Student: The target is an antibiotic biosynthesis monooxygenase from Pseudomonadota: MISRRTLIGWLALAPLLASAEENQQQAPKSDTAEQMYGLIGQLVAAPGKRDELASILINGIAGMPGCLSYIVSNDLQDDNALWVTEVWQSKAQHGASLSLDSVRQAIAKGRPLIAGFGQRVETLPLGGQGV

The starting binder is a nanobody: QVQLQESGGGLVQAGGSLRLSCAASGSISGIDAMGWYRQAPGKQRELVAHSAYGGYTKYADSVKGRFTISRDNAKNTVYLQMNSLKPEDTAVYYCNAKELIGSAYWKPYWGQGTQVTVSS

Predicted structure:
């Protein structure tokens, strides 16, 4: 169970960043051990490969223990870009998912179709419809 | 943990050439993309060249036709051949590698940088 807290207005945890196109943020550590863990990231597919890459991810990564939401979306401004949003019961369960054969196989199939990487953000999900 | 080691920087006359190398070591099995960024004094770090695992490349407009990125996947090494160098290419050049962690997250690694100085 995730405790509700008022979190507004206090955090400036922007570590040093390498470039304007590569932002790196770390979520603040929580006082509770059972916090949800979120990820939002952008993949840039090679020209003409976005649909194939999306299909590989959607079909290959389903059914991960501890995953509360996994959504792959087309970017509406960049025809080559996809966004992946994930919500997990815990960061540890996300880490454990990386050892799943289905996840490794999907990443291996998708990897040759990736031309680049966009922004990425770790988040602390506070709840919401569907989670 | 991934370590990146650059080499090949130095002082060169305008119009000359240099070749940069960057070798990755450590836990390198997940390294997907490698490339080069540069930072001149007082400016933001900018992409120079990028090489994805599948062979796709991208270059900054300012270096197209003059610079060539190449990659030896067996050695986990990326090269930047820099021809027709100009004084405005003077910068610290940083090797970058990106490790894909799952499908939504990637982790960057940076070298310590190598100075390139192009005299007029």
């Amino acid at each position: 169970m995730i405790s509700r807290r008022t979190l507004i207005g206090w955090l400036a945890l922007a570590p040093l960043l390498a470039s304007a196109e590569e932002n790196q943020q770390q979520a603040p550590k929580s006082d509770t051990a059972e916090q949800m863990y979120g990820l939002i990231g952008q993949l840039v597919a090679a020209p003409g490969k976005r649909d194939e890459l999306a299909s590989i991810l959607i079909n290959g990564i389903a059914g991960m223990p501890g995953c509360l939401s996994y959504i792959v979306s087309n970017d509406l401004q960049d025809d080559n870009a996809l966004w992946v949003t994930e919500v997990w019961q815990s960061k540890a369960q996300h880490g454990a998912s990386l050892s799943l054969d289905s996840v490794r196989q999907a990443i291996a199939k998708g990897r040759p179709l990736i031309a680049g990487f966009g922004q990425r953000v770790e988040t602390l999900p506070l709840g919401g419809q569907g989670v | 943990q991934v370590q990146l080691q650059e080499s090949g920087g130095g002082l060169v006359q305008a119009g000359g050439s240099l070749r940069l190398s960057c070798a990755a070591s450590g836990s390198i099995s997940g390294i997907d993309a490698m490339g080069w960024y540069r930072q001149a004094p007082g400016k933001q770090r900018e992409l120079v060249a990028h090489s994805a695992y599948g062979g796709y490349t991208k270059y900054a407009d300012s270096v197209k036709g003059r610079f060539t990125i190449s990659r030896d996947n067996a050695k986990n090494t990326v090269y930047l051949q820099m021809n027709s160098l100009k004084p405005e290419d003077t910068a610290v050049y940083y090797c970058n590698a990106k490790e894909l962690i799952g499908s939504a997250y990637w982790k960057p690694y940076w070298g310590q940088g190598t100075q390139v100085t192009v005299s007029s």

Where do they meet?

Tutor: Numbering each chain sequentially, the binder's CDR3 lies across target strands bearing E86, F117 and R120. CDR1 meets the target's helical R111, and CDR2 covers target A115. All structures and binding outcomes here are computed predictions, not measurements.

Student: Should I expect L100→E + W106→Q to leave binding intact, or change it?

Tutor: Both original residues touch target F117. L100 also meets target I107, and W106 hydrogen-bonds to target G118 and R120. Expect a change, much for the worse. No reliable pose emerges, plausibly because polar replacements cover this hydrophobic patch poorly.

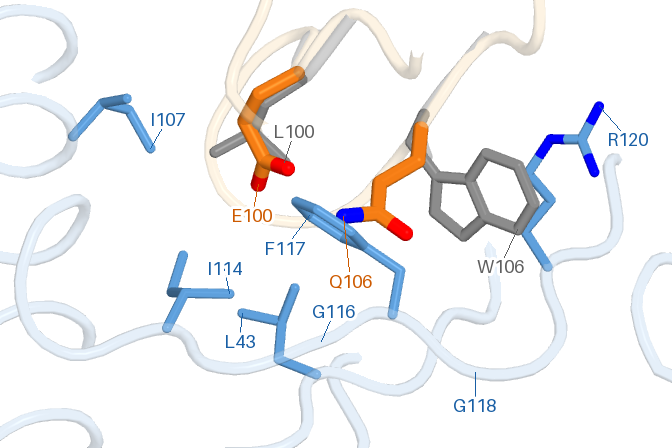
L100→E + W106→Q overlaid on the earlier pose near target I107 and F117, with old side chains gray, new ones orange and target residues blue. Dashes in these pictures mark polar contacts in a single prediction; the text counts only contacts that most of the models share.

Student: Can I31→F + Y53→S + Y105→E out-bind the baseline, our best design so far?

Tutor: I31 and Y53 contact target R111, and Y105 touches target L39, R120 and E122. No, it is predicted to fall short. E105 forms a salt bridge with target R120, but F31 and S53 largely release R111, and binder W106 loses its hydrogen bonds. Either loss could matter.

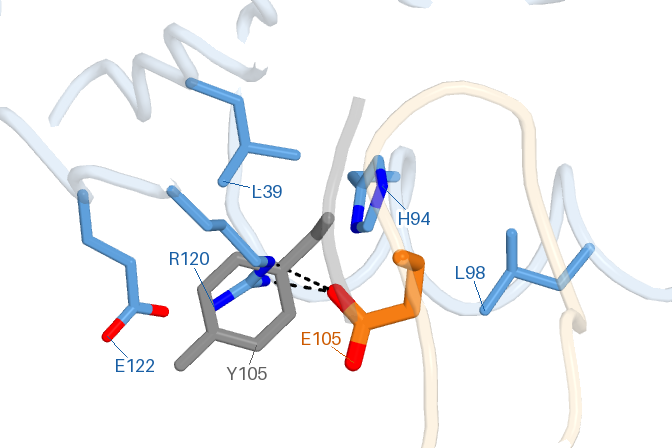
Y105→E near target L39, H94 and R120.

Student: Consider S103→P. Does it raise, lower or preserve binding?

Tutor: S103 hydrogen-bonds to target Y70 and E86. The replacement raises predicted binding and joins the baseline. Proline rests against target I61 and Y70, suggesting that nonpolar contact can repay the lost bonds. It may also stiffen the loop.

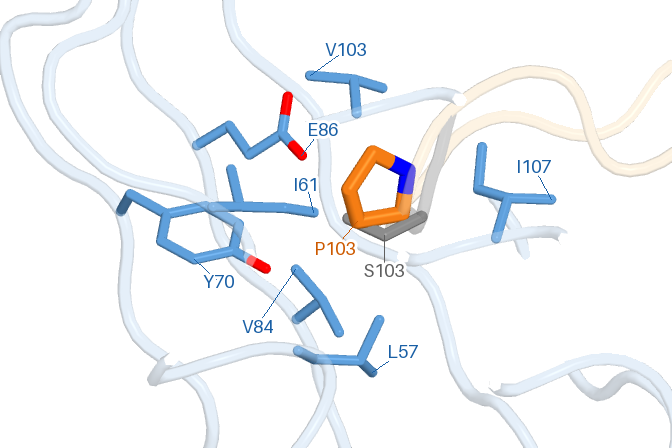
S103→P near target I61, Y70 and E86.

Student: I'm tempted to drop Y53→W + Y56→R + Y105→P. Would I miss a better binder?

Tutor: On the target, Y53 touches R111 and P112; Y56 touches A46, P47 and A115; and Y105 touches L39, H94 and R120. No, drop it; predicted binding declines sharply. Without a dependable pose, I can't apportion the loss among the replacements.

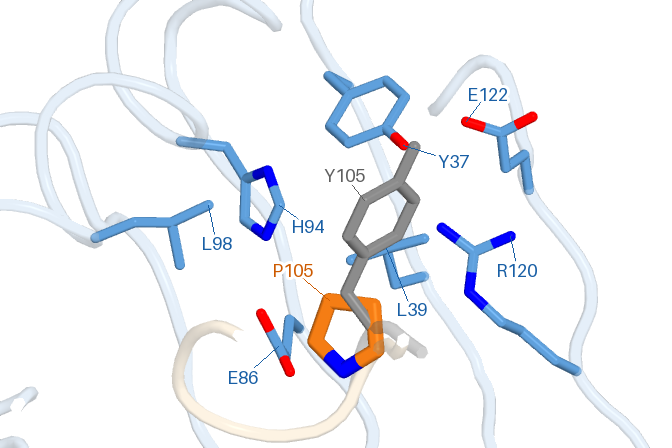
Y105→P near target L39, H94 and R120.

Student: Should I expect S29→D + G30→V to change binding?

Tutor: Neither original residue holds a steady target contact. Expect a change for the better, so both carry forward. V30 now leans on target R111, perhaps covering its aliphatic stem. D29 finds no steady partner here, though it may still contribute.

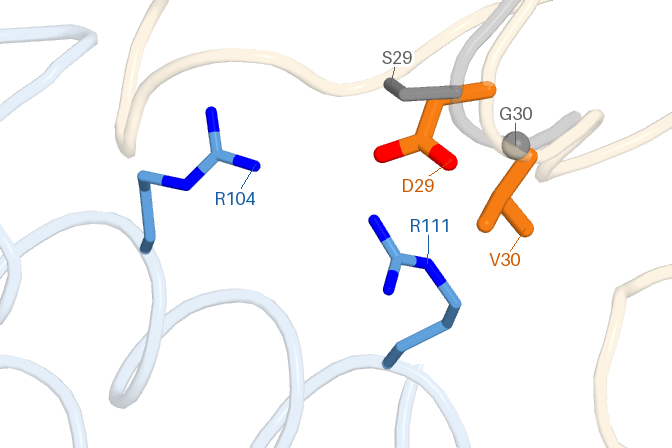
S29→D + G30→V near target R104 and R111.

Student: Can D29→P + G54→Q + G102→R out-bind that baseline?

Tutor: D29 is unengaged, G54 grazes target P112, and G102 brushes target L98 and I107. No, it falls far short in the prediction. Yet Q54 meets target P112, and R102 pairs with target E86 and touches W88 and L98. These added contacts don't explain the decline.

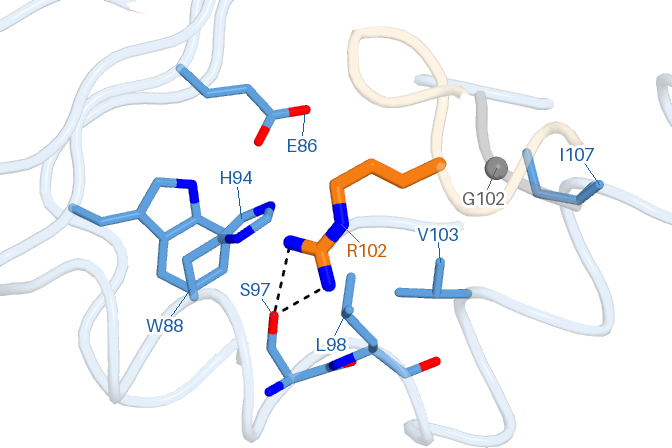
G102→R near target E86, W88 and L98.

Student: Consider A104→L. Does binding rise, fall or hold?

Tutor: A104 sits against target V84 and E86. Predicted binding falls. Leucine additionally reaches target L39, I40 and G41, but binder D32 and A33 lose target F117. The extra bulk may shift the whole nanobody.

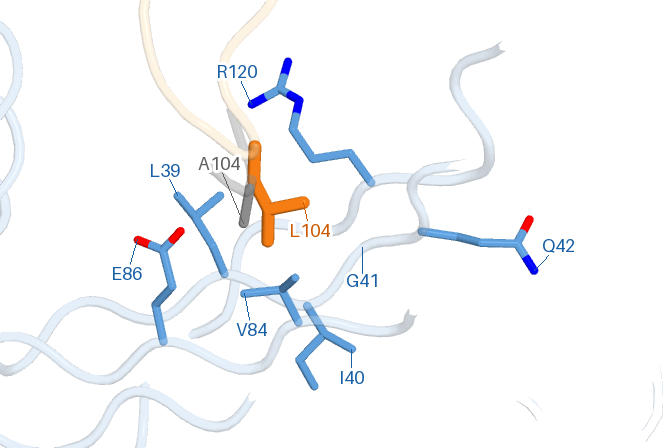
A104→L near target L39, V84 and E86.

Student: Would dropping G54→V + L100→S mean missing a better binder?

Tutor: G54 skims target P112, while L100 covers target I107 and F117. No, drop it; predicted binding declines steeply. V54 contacts target P112, but S100 leaves F117 and scarcely reaches I107. Lost hydrophobic cover is a likely contributor.

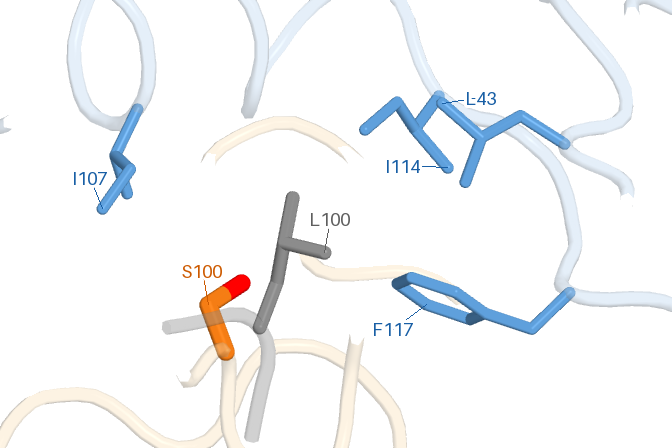
L100→S near target I107 and F117.

Student: Should D32→N + I101→L + G102→K leave binding intact?

Tutor: D32 has a salt bridge to target R111 and touches F117; I101 and, faintly, G102 touch target L98. Expect a change for the worse. N32 loses the bridge, L101 keeps its contact, and K102 pairs with target E86. Both designs with a long cation at 102 fare poorly, although neither isolates it.

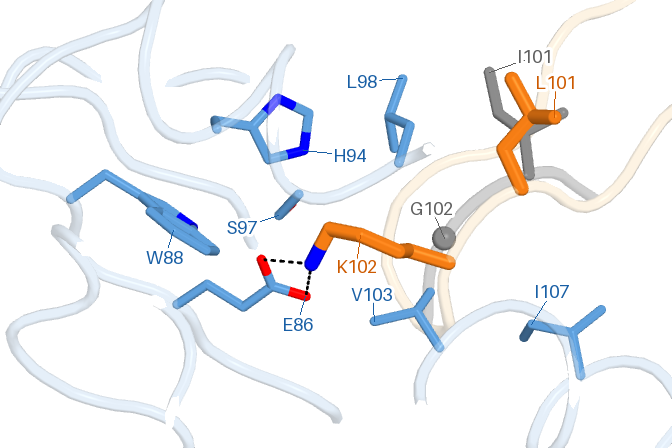
I101→L + G102→K near target E86, H94 and L98.

Student: Can L100→R out-bind the baseline?

Tutor: L100 lies on target I107 and F117. No, its replacement is predicted to fall far short. Arginine still reaches both, but binder I101 loses target L98 and binder P103 loses target I61. Together with the glutamate and serine designs, this suggests the patch needs a nonpolar partner.

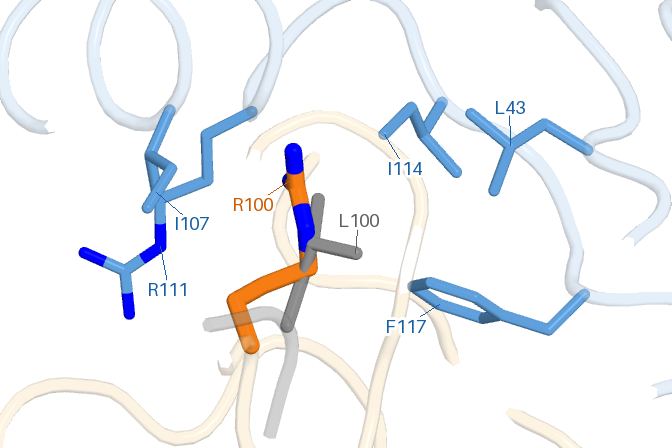
L100→R near target I107, R111 and F117.

Student: Consider K98→I + P103→A. What happens to binding?

Tutor: Binder K98 touches target F117, and P103 touches target I61 and Y70. Predicted binding is roughly preserved, so the baseline stays. I98 keeps its contact, while A103 loses target I61. Both replacements could be neutral, or their effects could cancel.

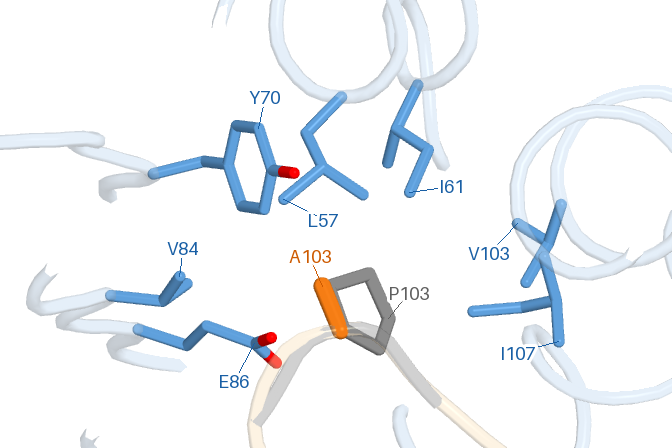
P103→A near target I61 and Y70.

Student: I'm tempted to skip Y53→F + Y105→E. Would I miss an improvement?

Tutor: Y53 rests on target R111 and P112, and Y105 on target L39, H94 and R120. No, it is predicted to bind about the same. F53 keeps both contacts, while E105 touches target H94 and pairs with R120. The earlier loss involving E105 may therefore owe more to F31 or S53.

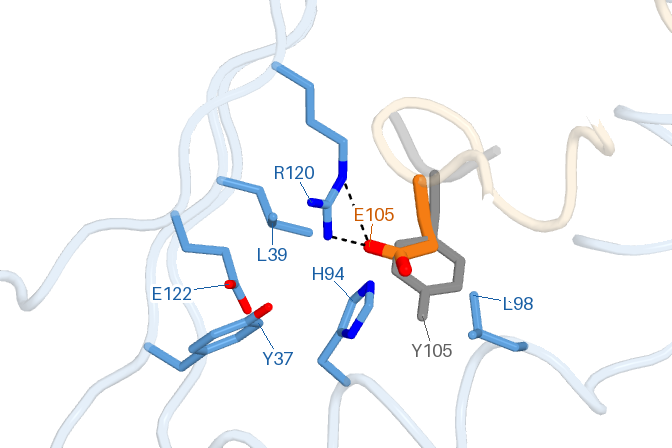
Y105→E beside target H94 and R120.

Student: Should I expect K98→I + I101→L to change binding?

Tutor: Binder K98 meets target F117, and I101 meets target L98. Expect a change for the better; both enter the baseline. They keep those partners, and binder Y105 gains target L98. Isoleucine may suit the aromatic surface better than charged lysine, but neither replacement is assessed alone.

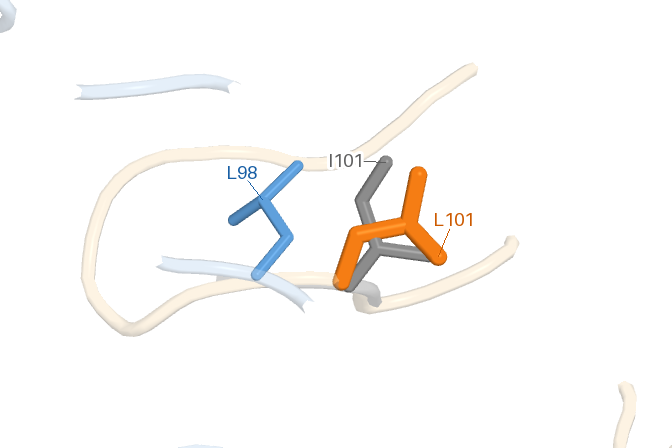
I101→L beside target L98.

Student: Can D32→T + Y56→R beat this baseline?

Tutor: D32 pairs with target R111 and touches F117, while Y56 covers target A46 and A115. No, predicted binding falls far short. T32 adds target I114 but gives up the salt bridge, and binder V30 loses target R111. R56 stays over the alanines, where its charge may be poorly accommodated.

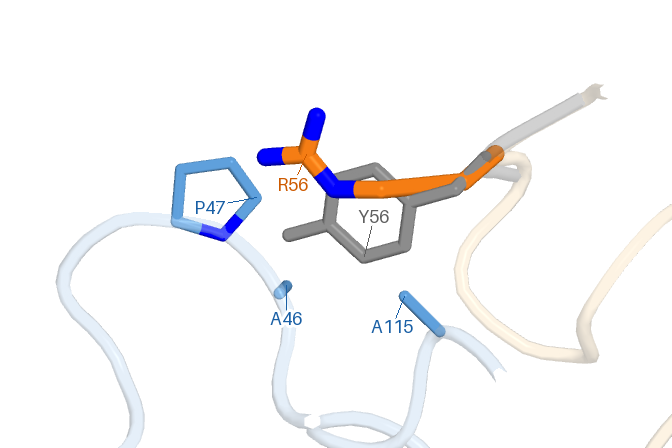
Y56→R near target A46, P47 and A115, with the old binder overlaid on the new pose.

Student: Consider A104→G. Does it raise, lower or preserve binding?

Tutor: A104 touches target V84 and E86. The replacement roughly preserves predicted binding, and alanine stays. Glycine trades that packing for a backbone hydrogen bond to target E86. Given the leucine result, smallness seems to matter here.

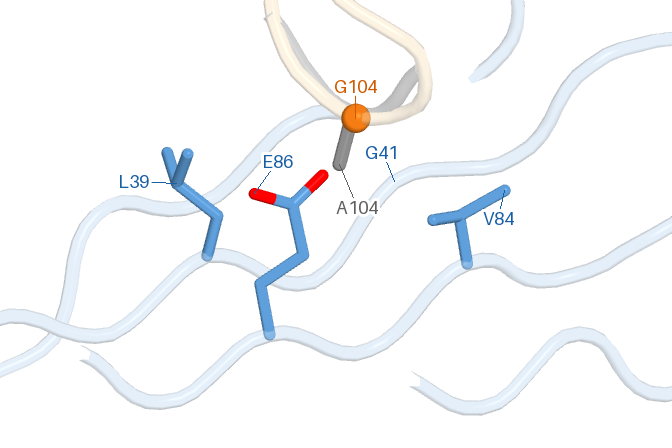
A104→G near target V84 and E86.

Student: If I drop I28→V + A33→L + P108→T, do I miss a better binder?

Tutor: A33 touches target F117; the other two have no steady partner. Yes, keep it; it is predicted to bind better and becomes the baseline. L33 may cover target F117 more fully, and binder Y56 gains a hydrogen bond to the target's P112 backbone. V28 and T108 remain unengaged but could act indirectly.

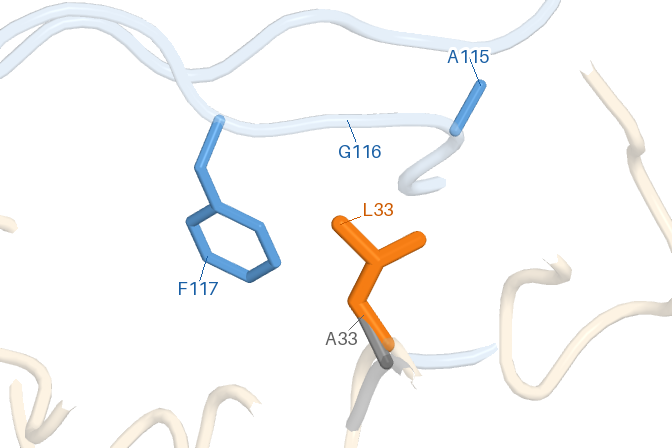
A33→L near target A115 and F117.

Student: Should I expect D32→T + P103→V to leave binding intact?

Tutor: D32 engages target R111 and F117, and P103 meets target I61 and Y70. Expect it to stay about intact, leaving the baseline unchanged. T32 hydrogen-bonds to target R111, and the new valine touches target L57, Y70 and V84. Threonine's apparent acceptability points toward R56 in the earlier decline, unless valine compensates here.

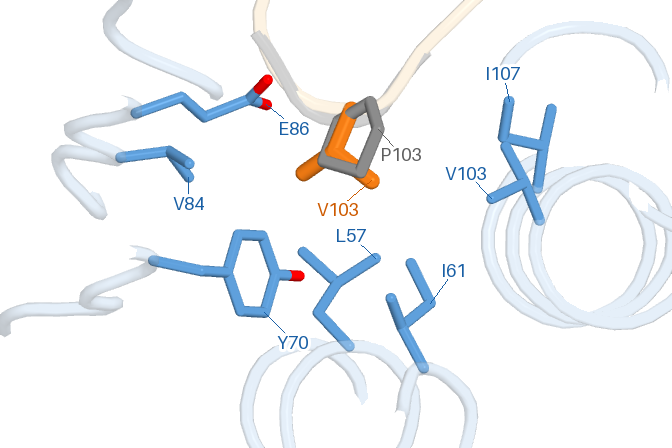
P103→V near target L57, Y70 and V84.

Student: Which design comes out best overall?

Tutor: The one carrying I28→V + S29→D + G30→V + A33→L + K98→I + I101→L + S103→P + P108→T. It is predicted to bind far better than the start, with a confidently modelled interface in which D29 forms a salt bridge to target R104.

Its sequence is: QVQLQESGGGLVQAGGSLRLSCAASGSVDVIDLMGWYRQAPGKQRELVAHSAYGGYTKYADSVKGRFTISRDNAKNTVYLQMNSLKPEDTAVYYCNAIELLGPAYWKTYWGQGTQVTVSS

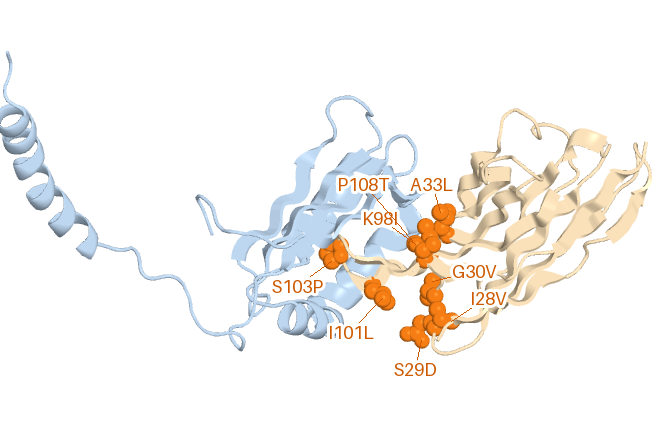
The final complex, with the target pale blue, the binder pale orange and side chains that differ from the start as orange spheres.

Student: So what does this target want from a binder?

Tutor: The predictions favor hydrophobic cover around target F117, supplied by binder L33, I98, L100 and W106, with the clearest evidence for leucine at 100. They favor a compact nonpolar residue at binder 103 against target Y70, and alanine or glycine at binder 104. Around target R111, they favor binder V30, an aromatic ring at 53, and aspartate or perhaps threonine at 32. Binder Y56 suits the target's A46 and A115, while binder 105 appears to accept tyrosine or glutamate beside target R120.

On the binder, they argue against polar or charged residues at 100 and bulk at 104. Less certainly, since other replacements accompany them, they also disfavor arginine at 56 and long cations at 102, even when those add contacts.